# Editing a nanobody against SrrA

The target was the transcriptional regulatory protein SrrA from Lachnospiraceae: MISILNFLKEGDTIFIFGSLVIDLKCRKVQIASRQIVLRRKEFDILALLAEHPGWVYTKEQIYQSIWCEEVPVDVDNAVTCQMKQLRKKLGENPKGTPYIETVWGVGYKFSHGM

The starting nanobody, numbered sequentially along its chain, was: EVQLVESGGGLVQPGGSLRLSCAASGRTSGVSAMGWFRQAPGKGRELVASISTSDGSTYYPDSVEGRFTISRDNAKRMVYLQMNSLRAEDTAVYYCAAFYQFGGMLIANYWGQGTQVTVSS

Backbone model:
Amino acid sequence: MISILNFLKEGDTIFIFGSLVIDLKCRKVQIASRQIVLRRKEFDILALLAEHPGWVYTKEQIYQSIWCEEVPVDVDNAVTCQMKQLRKKLGENPKGTPYIETVWGVGYKFSHGM
Amino acid sequence: EVQLVESGGGLVQPGGSLRLSCAASGRTSGVSAMGWFRQAPGKGRELVASISTSDGSTYYPDSVEGRFTISRDNAKRMVYLQMNSLRAEDTAVYYCAAFYQFGGMLIANYWGQGTQVTVSS
């Protein structure tokens, strides 16, 4: 069984979730062939969450993964602001829920709806 | 690892047709689908066709639906893209790709070198 980690280490990878396409090397995102423009941290959060669909990440885990060189200041606000923009830009999956779901009291997860 | 080689690109007039070929060699076990991406200058890579290795089901985005047909010859380890009614916006480098499935996620991680398709009057 080939692990997902082996593919990620080999580079030049595209994640495909039905109509949602995440091009890791080009740092581009498309939904139904329409390009979605993401800022640097928005893309990095999407890539982090989409790597393990359904896993719940806390705001602190997301912050440490994406802001890793920075001293944590106002973690909740920093992550929440990025999530608002990311969720707005991505819209809903085929089941009509957001691609980025809030797990209240815990954090966020990627939900492809398939 | 799987190796992919595309051929069949070229210059064609609008309304014309081309057939792209992709030869697969090496280790193909675990490949869940084969497909074609295209990339125009300054654009990201767009999936334009895929075919499942298990049941032969196909996918096309609206931009090429009805004009492009993907097919496969398992005995020859070949994947084909028949492109009809070509338009200027179809001008791009076309890449063959092998897809692997992990749960609900499909990953394209092995690519050919690309073949240029140019549609101009």

All structures and changes in binding described here were predicted, and none was measured.

## p.Met105Ile

With p.Met105Ile, in its CDR3 loop, the nanobody was predicted to bind more weakly than the starting design. Met105 had rested against the target's Ile4, Phe15 and Phe17, whereas the edited binder could not be placed reliably. Both side chains are hydrophobic, so shape may have mattered: flexible methionine can settle between aromatic rings more easily than branched isoleucine.

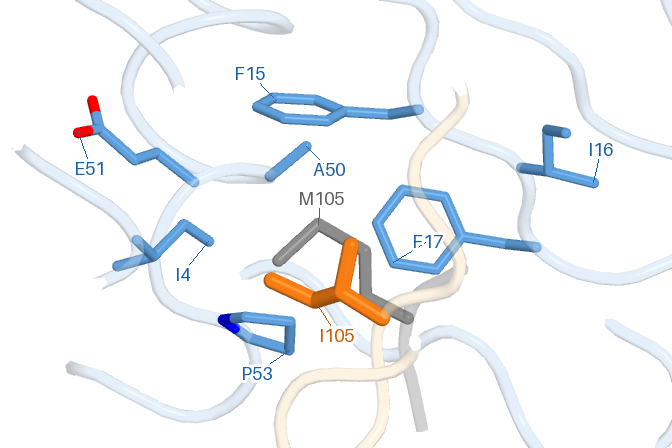
The p.Met105Ile edit, with the old side chain in gray, the new one in orange, and target residues including Ile4, Phe15 and Phe17 in blue. Dashes in these pictures mark polar contacts in a single prediction; the discussion ignores those that don't recur across predictions.

## p.Ile107Phe

Further along CDR3, p.Ile107Phe ranked far below the starting design. Ile107 had made hydrophobic contact with the target's Ile4 and Phe15. The edit left no dependable binding arrangement to inspect, but a rigid aromatic ring may have been too bulky for that space.

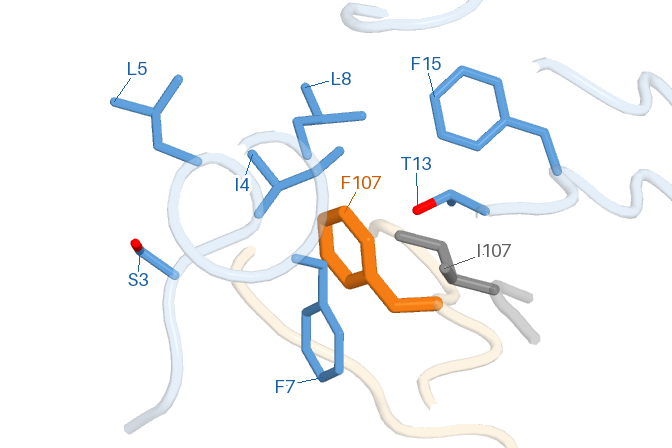
The p.Ile107Phe design laid onto the earlier pose, near target Ile4, Phe7 and Phe15.

## p.Tyr100Ile

The CDR3 edit p.Tyr100Ile gave a poorer predicted binder than the starting design. Tyr100 had leaned against the target's Phe7, and with isoleucine the binder's placement became uncertain. Contact between the aromatic rings may have helped hold this version of the loop in place.

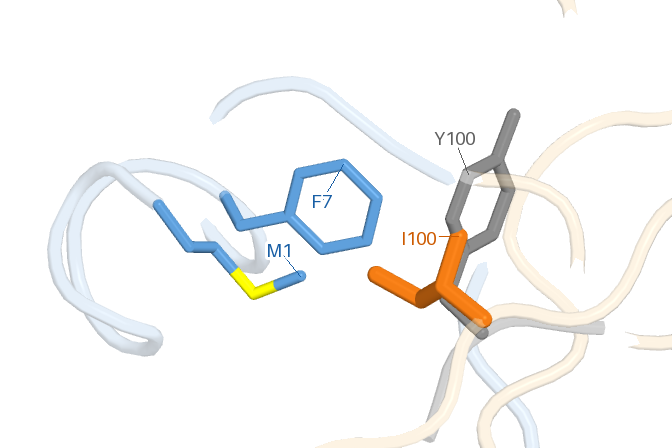
The p.Tyr100Ile edit beside target Met1 and Phe7.

## p.Phe102Leu

By the model, p.Phe102Leu in CDR3 made the nanobody less likely to bind, so the starting sequence remained the working design. Phe102 had lain across Ile2, Ser3, Ile4 and Phe7 near the target's N terminus. Leucine yielded no trustworthy pose; perhaps it covered that mostly oily patch less well while offering no other interaction in return.

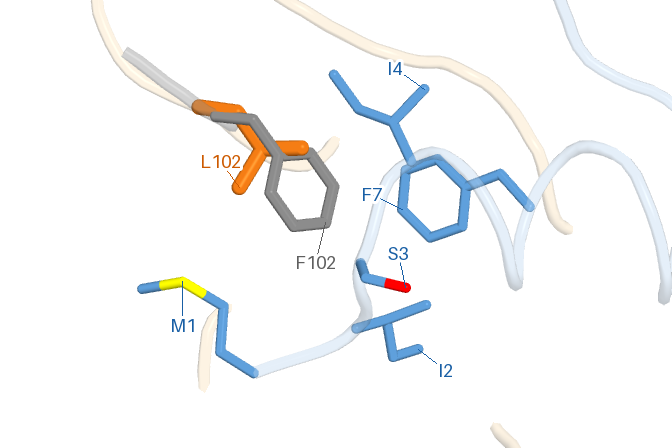
The p.Phe102Leu edit with target Ile2, Ser3, Ile4 and Phe7.

## p.Phe102Arg

At the same position, p.Phe102Arg was predicted to bind more tightly and became the working design. Arginine gave up phenylalanine's N-terminal contacts and formed a hydrogen bond to the backbone of Glu51, in a target helix. Its long reach and hydrogen-bond-donating tip plausibly made that possible.

Elsewhere, the binder's Tyr100 lost contact with target Phe7, and its Ile107 with target Ile4. The binder's Glu1 also no longer sat near target Glu10, which may have relieved some repulsion between negative charges.

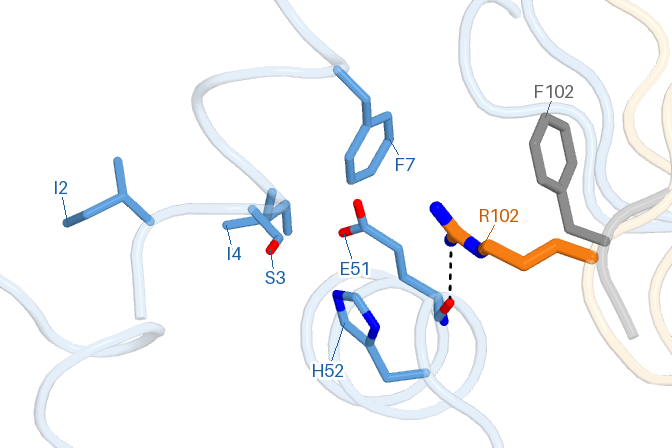
The p.Phe102Arg edit with target Ile4, Phe7, Glu51 and His52.

## p.Arg102Asn

Replacing the new arginine, p.Arg102Asn ranked far lower than the working design. The hydrogen bond to the target's Glu51 backbone disappeared, and asparagine only grazed target Ile4. Asparagine can donate hydrogen bonds too, but it was probably too short to reach the helix and too polar to recover phenylalanine's packing.

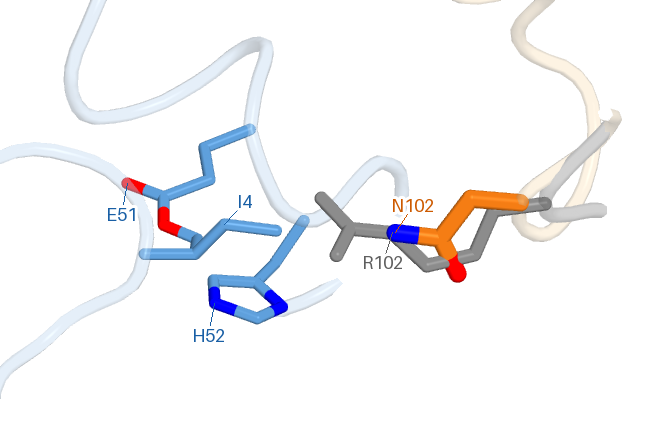
The p.Arg102Asn edit near target Ile4, Glu51 and His52.

## p.Phe99Met

The CDR3 edit p.Phe99Met produced a better predicted binder and was carried forward. Phe99 had pressed against Ile16, in a target strand, while methionine merely brushed it. A lighter contact does not explain the gain, although a more pliable side chain might have let neighboring residues settle more comfortably.

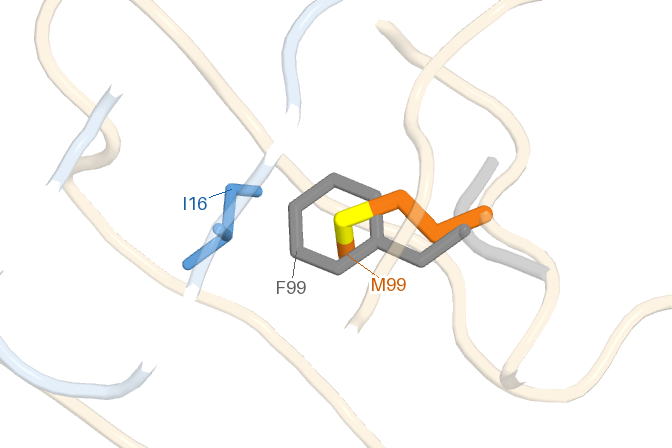
The p.Phe99Met edit beside target Ile16.

## p.Ala33Tyr

In CDR1, p.Ala33Tyr ranked higher and joined the working design. Neither alanine nor tyrosine touched the target consistently. The changes came elsewhere: the binder's Met105 gained contact with target Pro53, and its framework Trp111 gained a hydrogen bond to target Asp12. The larger side chain may have acted indirectly, by supporting CDR3.

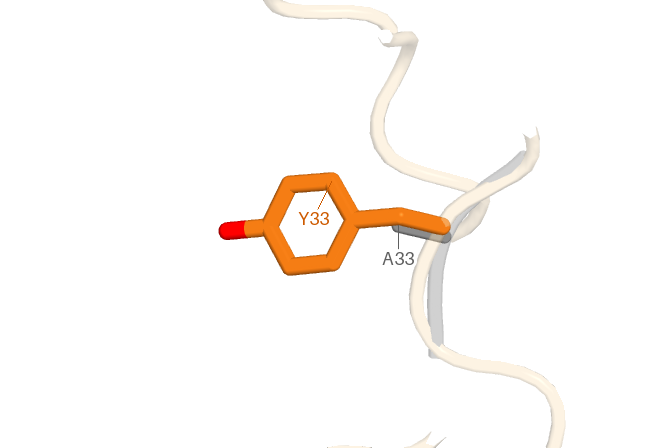
The p.Ala33Tyr edit, with no target residue close enough to draw.

## p.Tyr110Asp

Predicted binding was about the same after p.Tyr110Asp, at the end of CDR3, and the edit was not kept. Tyr110 had contacted the target's Phe7 and Glu10 in the starting design, but by now it had no lasting partner, and aspartate found none either. The binder's Trp111 lost its recently gained hydrogen bond to target Asp12 at no evident cost.

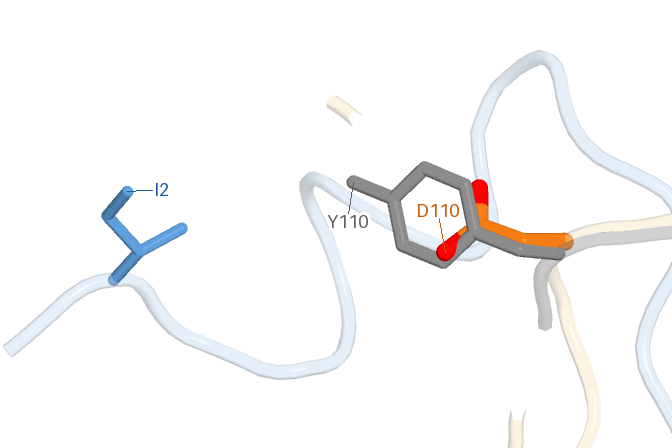
The p.Tyr110Asp edit with target Ile2.

## p.Ser32Ala, p.Tyr100Arg and p.Gly104Val

A design combining p.Ser32Ala in CDR1 with p.Tyr100Arg and p.Gly104Val in CDR3 was predicted to bind more tightly, and all three edits were carried forward. Positions 32 and 100 had no persistent target contact before or after. Gly104 had skimmed the target's Ile16, Phe17, His112 and Met114, whereas valine nestled against His112 and Met114 in the C-terminal loop.

The binder's Glu46 also regained a hydrogen bond to target Ser33, while its Met105 lost contact with target Pro53. Valine's added hydrophobic surface is a tempting explanation, but the edits arrived together, so none can take the credit alone.

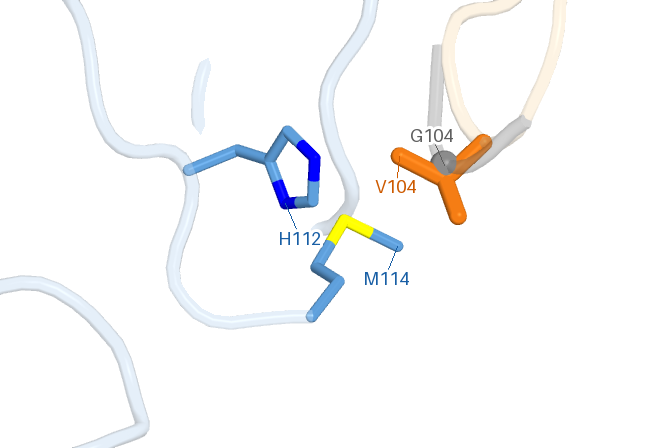
The p.Gly104Val edit beside target His112 and Met114.

## p.Ala108Gly

The CDR3 edit p.Ala108Gly made a much poorer predicted binder than the working design. Alanine and glycine both formed a backbone-to-backbone hydrogen bond with Ile14 in the target strand, so the contacts do not account for the drop. One possibility is that glycine's extra freedom made this stretch costlier to hold in its binding shape.

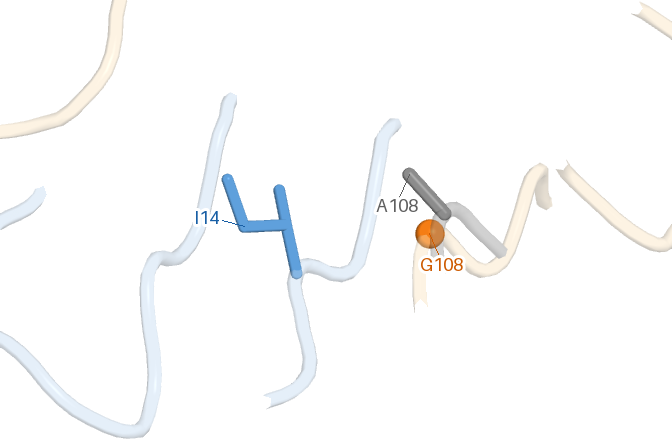
The p.Ala108Gly edit next to target Ile14.

## p.Asn109Leu

Next door in CDR3, p.Asn109Leu ranked lower and was set aside. Both residues sat against Thr13 in a target loop, leaving no clear explanation in the contacts. A polar amide may simply have suited the surroundings of threonine's hydroxyl better than leucine's hydrocarbon did.

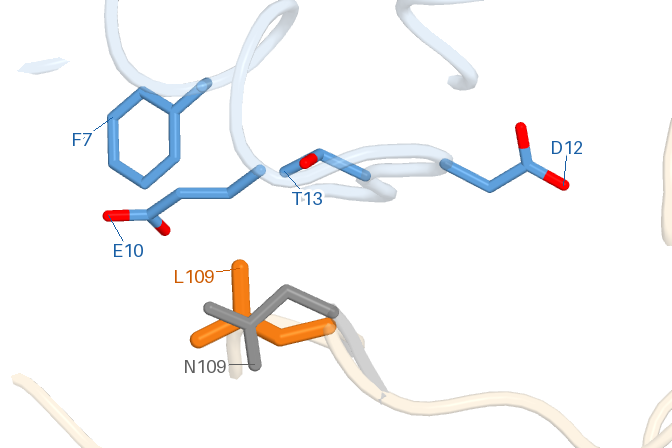
The p.Asn109Leu edit with target Phe7, Glu10, Asp12 and Thr13.

## p.Leu106Ile

The p.Leu106Ile design ranked about level with the working design, which kept its leucine. Either residue at this CDR3 position bonded backbone to backbone with the target's Ile16 and also lay against it, suggesting some tolerance in side-chain shape. The hydrogen bond from binder Glu46 to target Ser33 vanished without an apparent penalty.

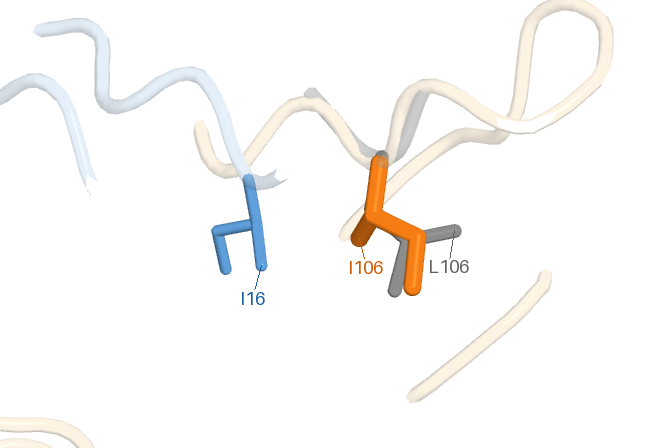
The p.Leu106Ile edit alongside target Ile16.

## p.Met105Phe

With p.Met105Phe in CDR3, the nanobody was far less likely to bind, by the model. Methionine had been tucked against Phe15 and Phe17 of the target strand, and no reliable complex emerged once it was replaced. Adding a ring to an aromatic patch can look attractive, but this one was probably too broad or too stiff to fit.

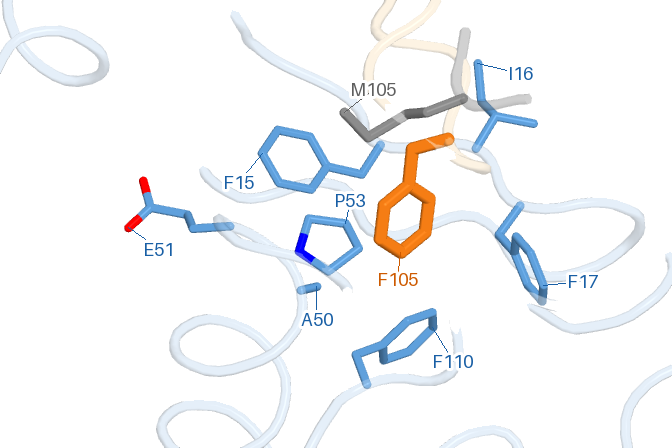
The p.Met105Phe edit among target Phe15, Phe17, Ala50 and Pro53.

## p.Ala108Leu

Back at CDR3 position 108, p.Ala108Leu was predicted to bind much more weakly. Leucine kept the backbone hydrogen bond to target Ile14 and added packing against it, while binder Asn109 gained a hydrogen bond to target Thr13.

In the framework, however, Arg45 lost its backbone hydrogen bond with target Gln30, and Glu46 lost its bond to target Ser33. The extra bulk may have nudged the nanobody out of position, gaining local contact at the expense of the overall fit.

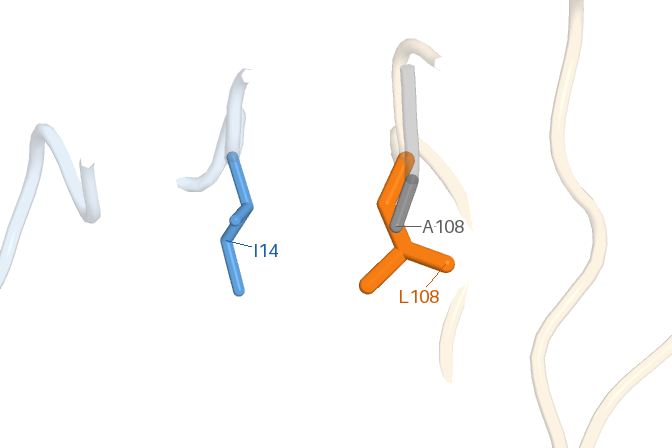
The p.Ala108Leu edit next to target Ile14.

## p.Met105Val, p.Ile107Ser and p.Asn109Lys

Together, the CDR3 edits p.Met105Val, p.Ile107Ser and p.Asn109Lys ranked far below the working design. Previously, Met105 had touched target Phe15 and Phe17, Ile107 had touched Phe15, and Asn109 had touched Thr13. The edited binder had no convincing placement. Shorter side chains at 105 and 107 probably removed hydrophobic cover from the target's rings, though the individual effects could not be separated.

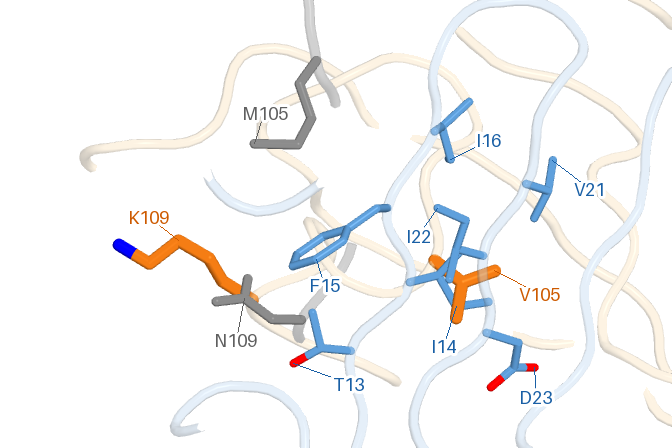
The p.Met105Val and p.Asn109Lys edits laid onto the earlier pose, with target Thr13, Ile14, Phe15 and Ile16.

## p.Val104Ala

Trimming a CDR3 side chain with p.Val104Ala left predicted binding essentially unchanged, and valine stayed. Alanine maintained the contacts with the target's His112 and Met114, suggesting that a methyl group was enough here.

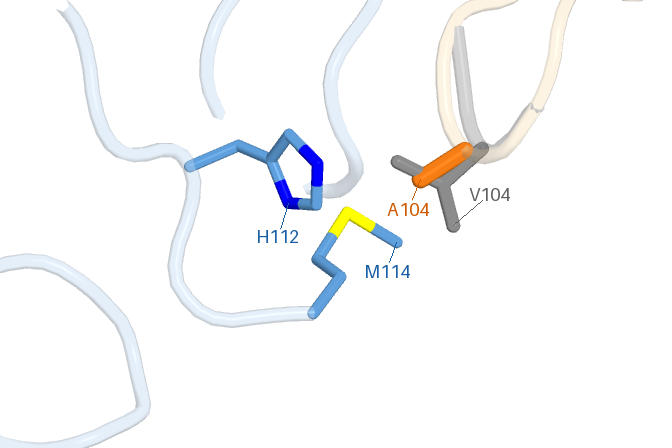
The p.Val104Ala edit beside target His112 and Met114.

## p.Asp55Ser

In CDR2, p.Asp55Ser gave a comparable predicted binder and was not adopted. Neither residue made regular contact with the target, which probably explains why removing the negative charge mattered so little.

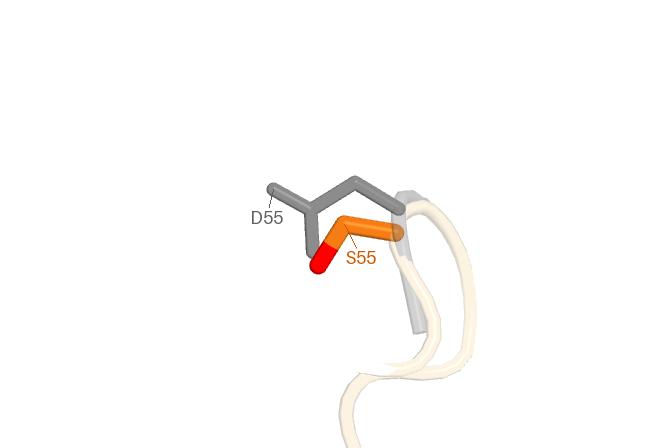
The p.Asp55Ser edit, with no target residue near enough to show.

## p.Met99Tyr, p.Met105Ile and p.Ala108Thr

Combining p.Met99Tyr, p.Met105Ile and p.Ala108Thr in CDR3 gave a far poorer predicted binder. In the working design, Met99 had lightly touched target Ile16, Met105 had met Phe15 and Phe17, and Ala108 had paired with the backbone of Ile14. The new complex was too uncertain to interpret. Isoleucine at 105 and other replacements at 108 had already fared poorly alone, so both positions were plausible contributors, but no single edit could be blamed.

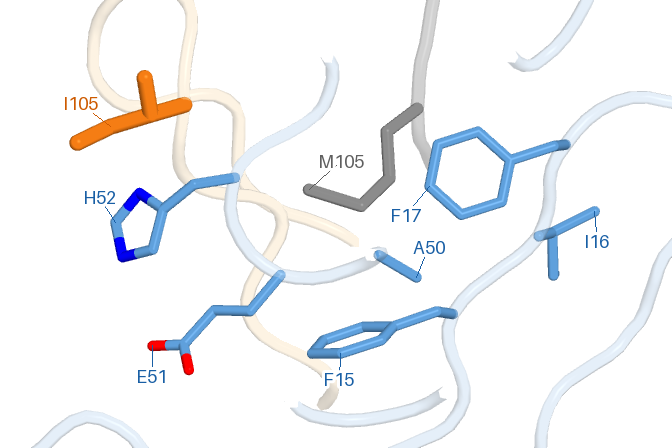
The p.Met105Ile edit in the combined design, laid onto the earlier pose near target Phe15, Ile16 and Phe17.

## The final design

The best design carried p.Ser32Ala, p.Ala33Tyr, p.Phe99Met, p.Tyr100Arg, p.Phe102Arg and p.Gly104Val. It ranked far higher than the starting nanobody, and its interface was predicted with confidence.

Its sequence was: EVQLVESGGGLVQPGGSLRLSCAASGRTSGVAYMGWFRQAPGKGRELVASISTSDGSTYYPDSVEGRFTISRDNAKRMVYLQMNSLRAEDTAVYYCAAMRQRGVMLIANYWGQGTQVTVSS

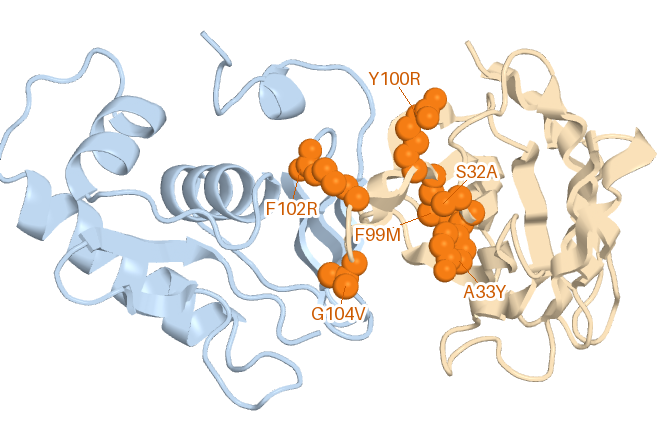
The whole final complex, with the target in pale blue, the binder in pale orange, and side chains that differ from the start as orange spheres.

## What SrrA wants from a binder

The predictions favor a CDR3 that runs along the target strand from Ile14 to Phe17, with binder positions 106 and 108 supplying backbone hydrogen bonds. Position 106 accepted leucine or isoleucine, while 108 strongly preferred alanine to glycine or leucine. A flexible Met105 and an aliphatic Ile107 covered the strand's aromatic rings, and Asn109 was preferred to leucine beside target Thr13.

The framework also contributed, although its contacts were never tested by edits. Phe37 and Trp111 covered target Ile14, and Arg45 formed salt bridges with target Asp12 and Asp23.

Around this core, the predictions favor arginine at 102, reaching the target's Glu51 backbone, and valine or alanine at 104. They also favor methionine at 99 and tyrosine at 33, despite little or no direct contact. They argue against aromatic rings at 105 or 107, branching at 105, leucine or asparagine at 102, and either added bulk or added flexibility at 108.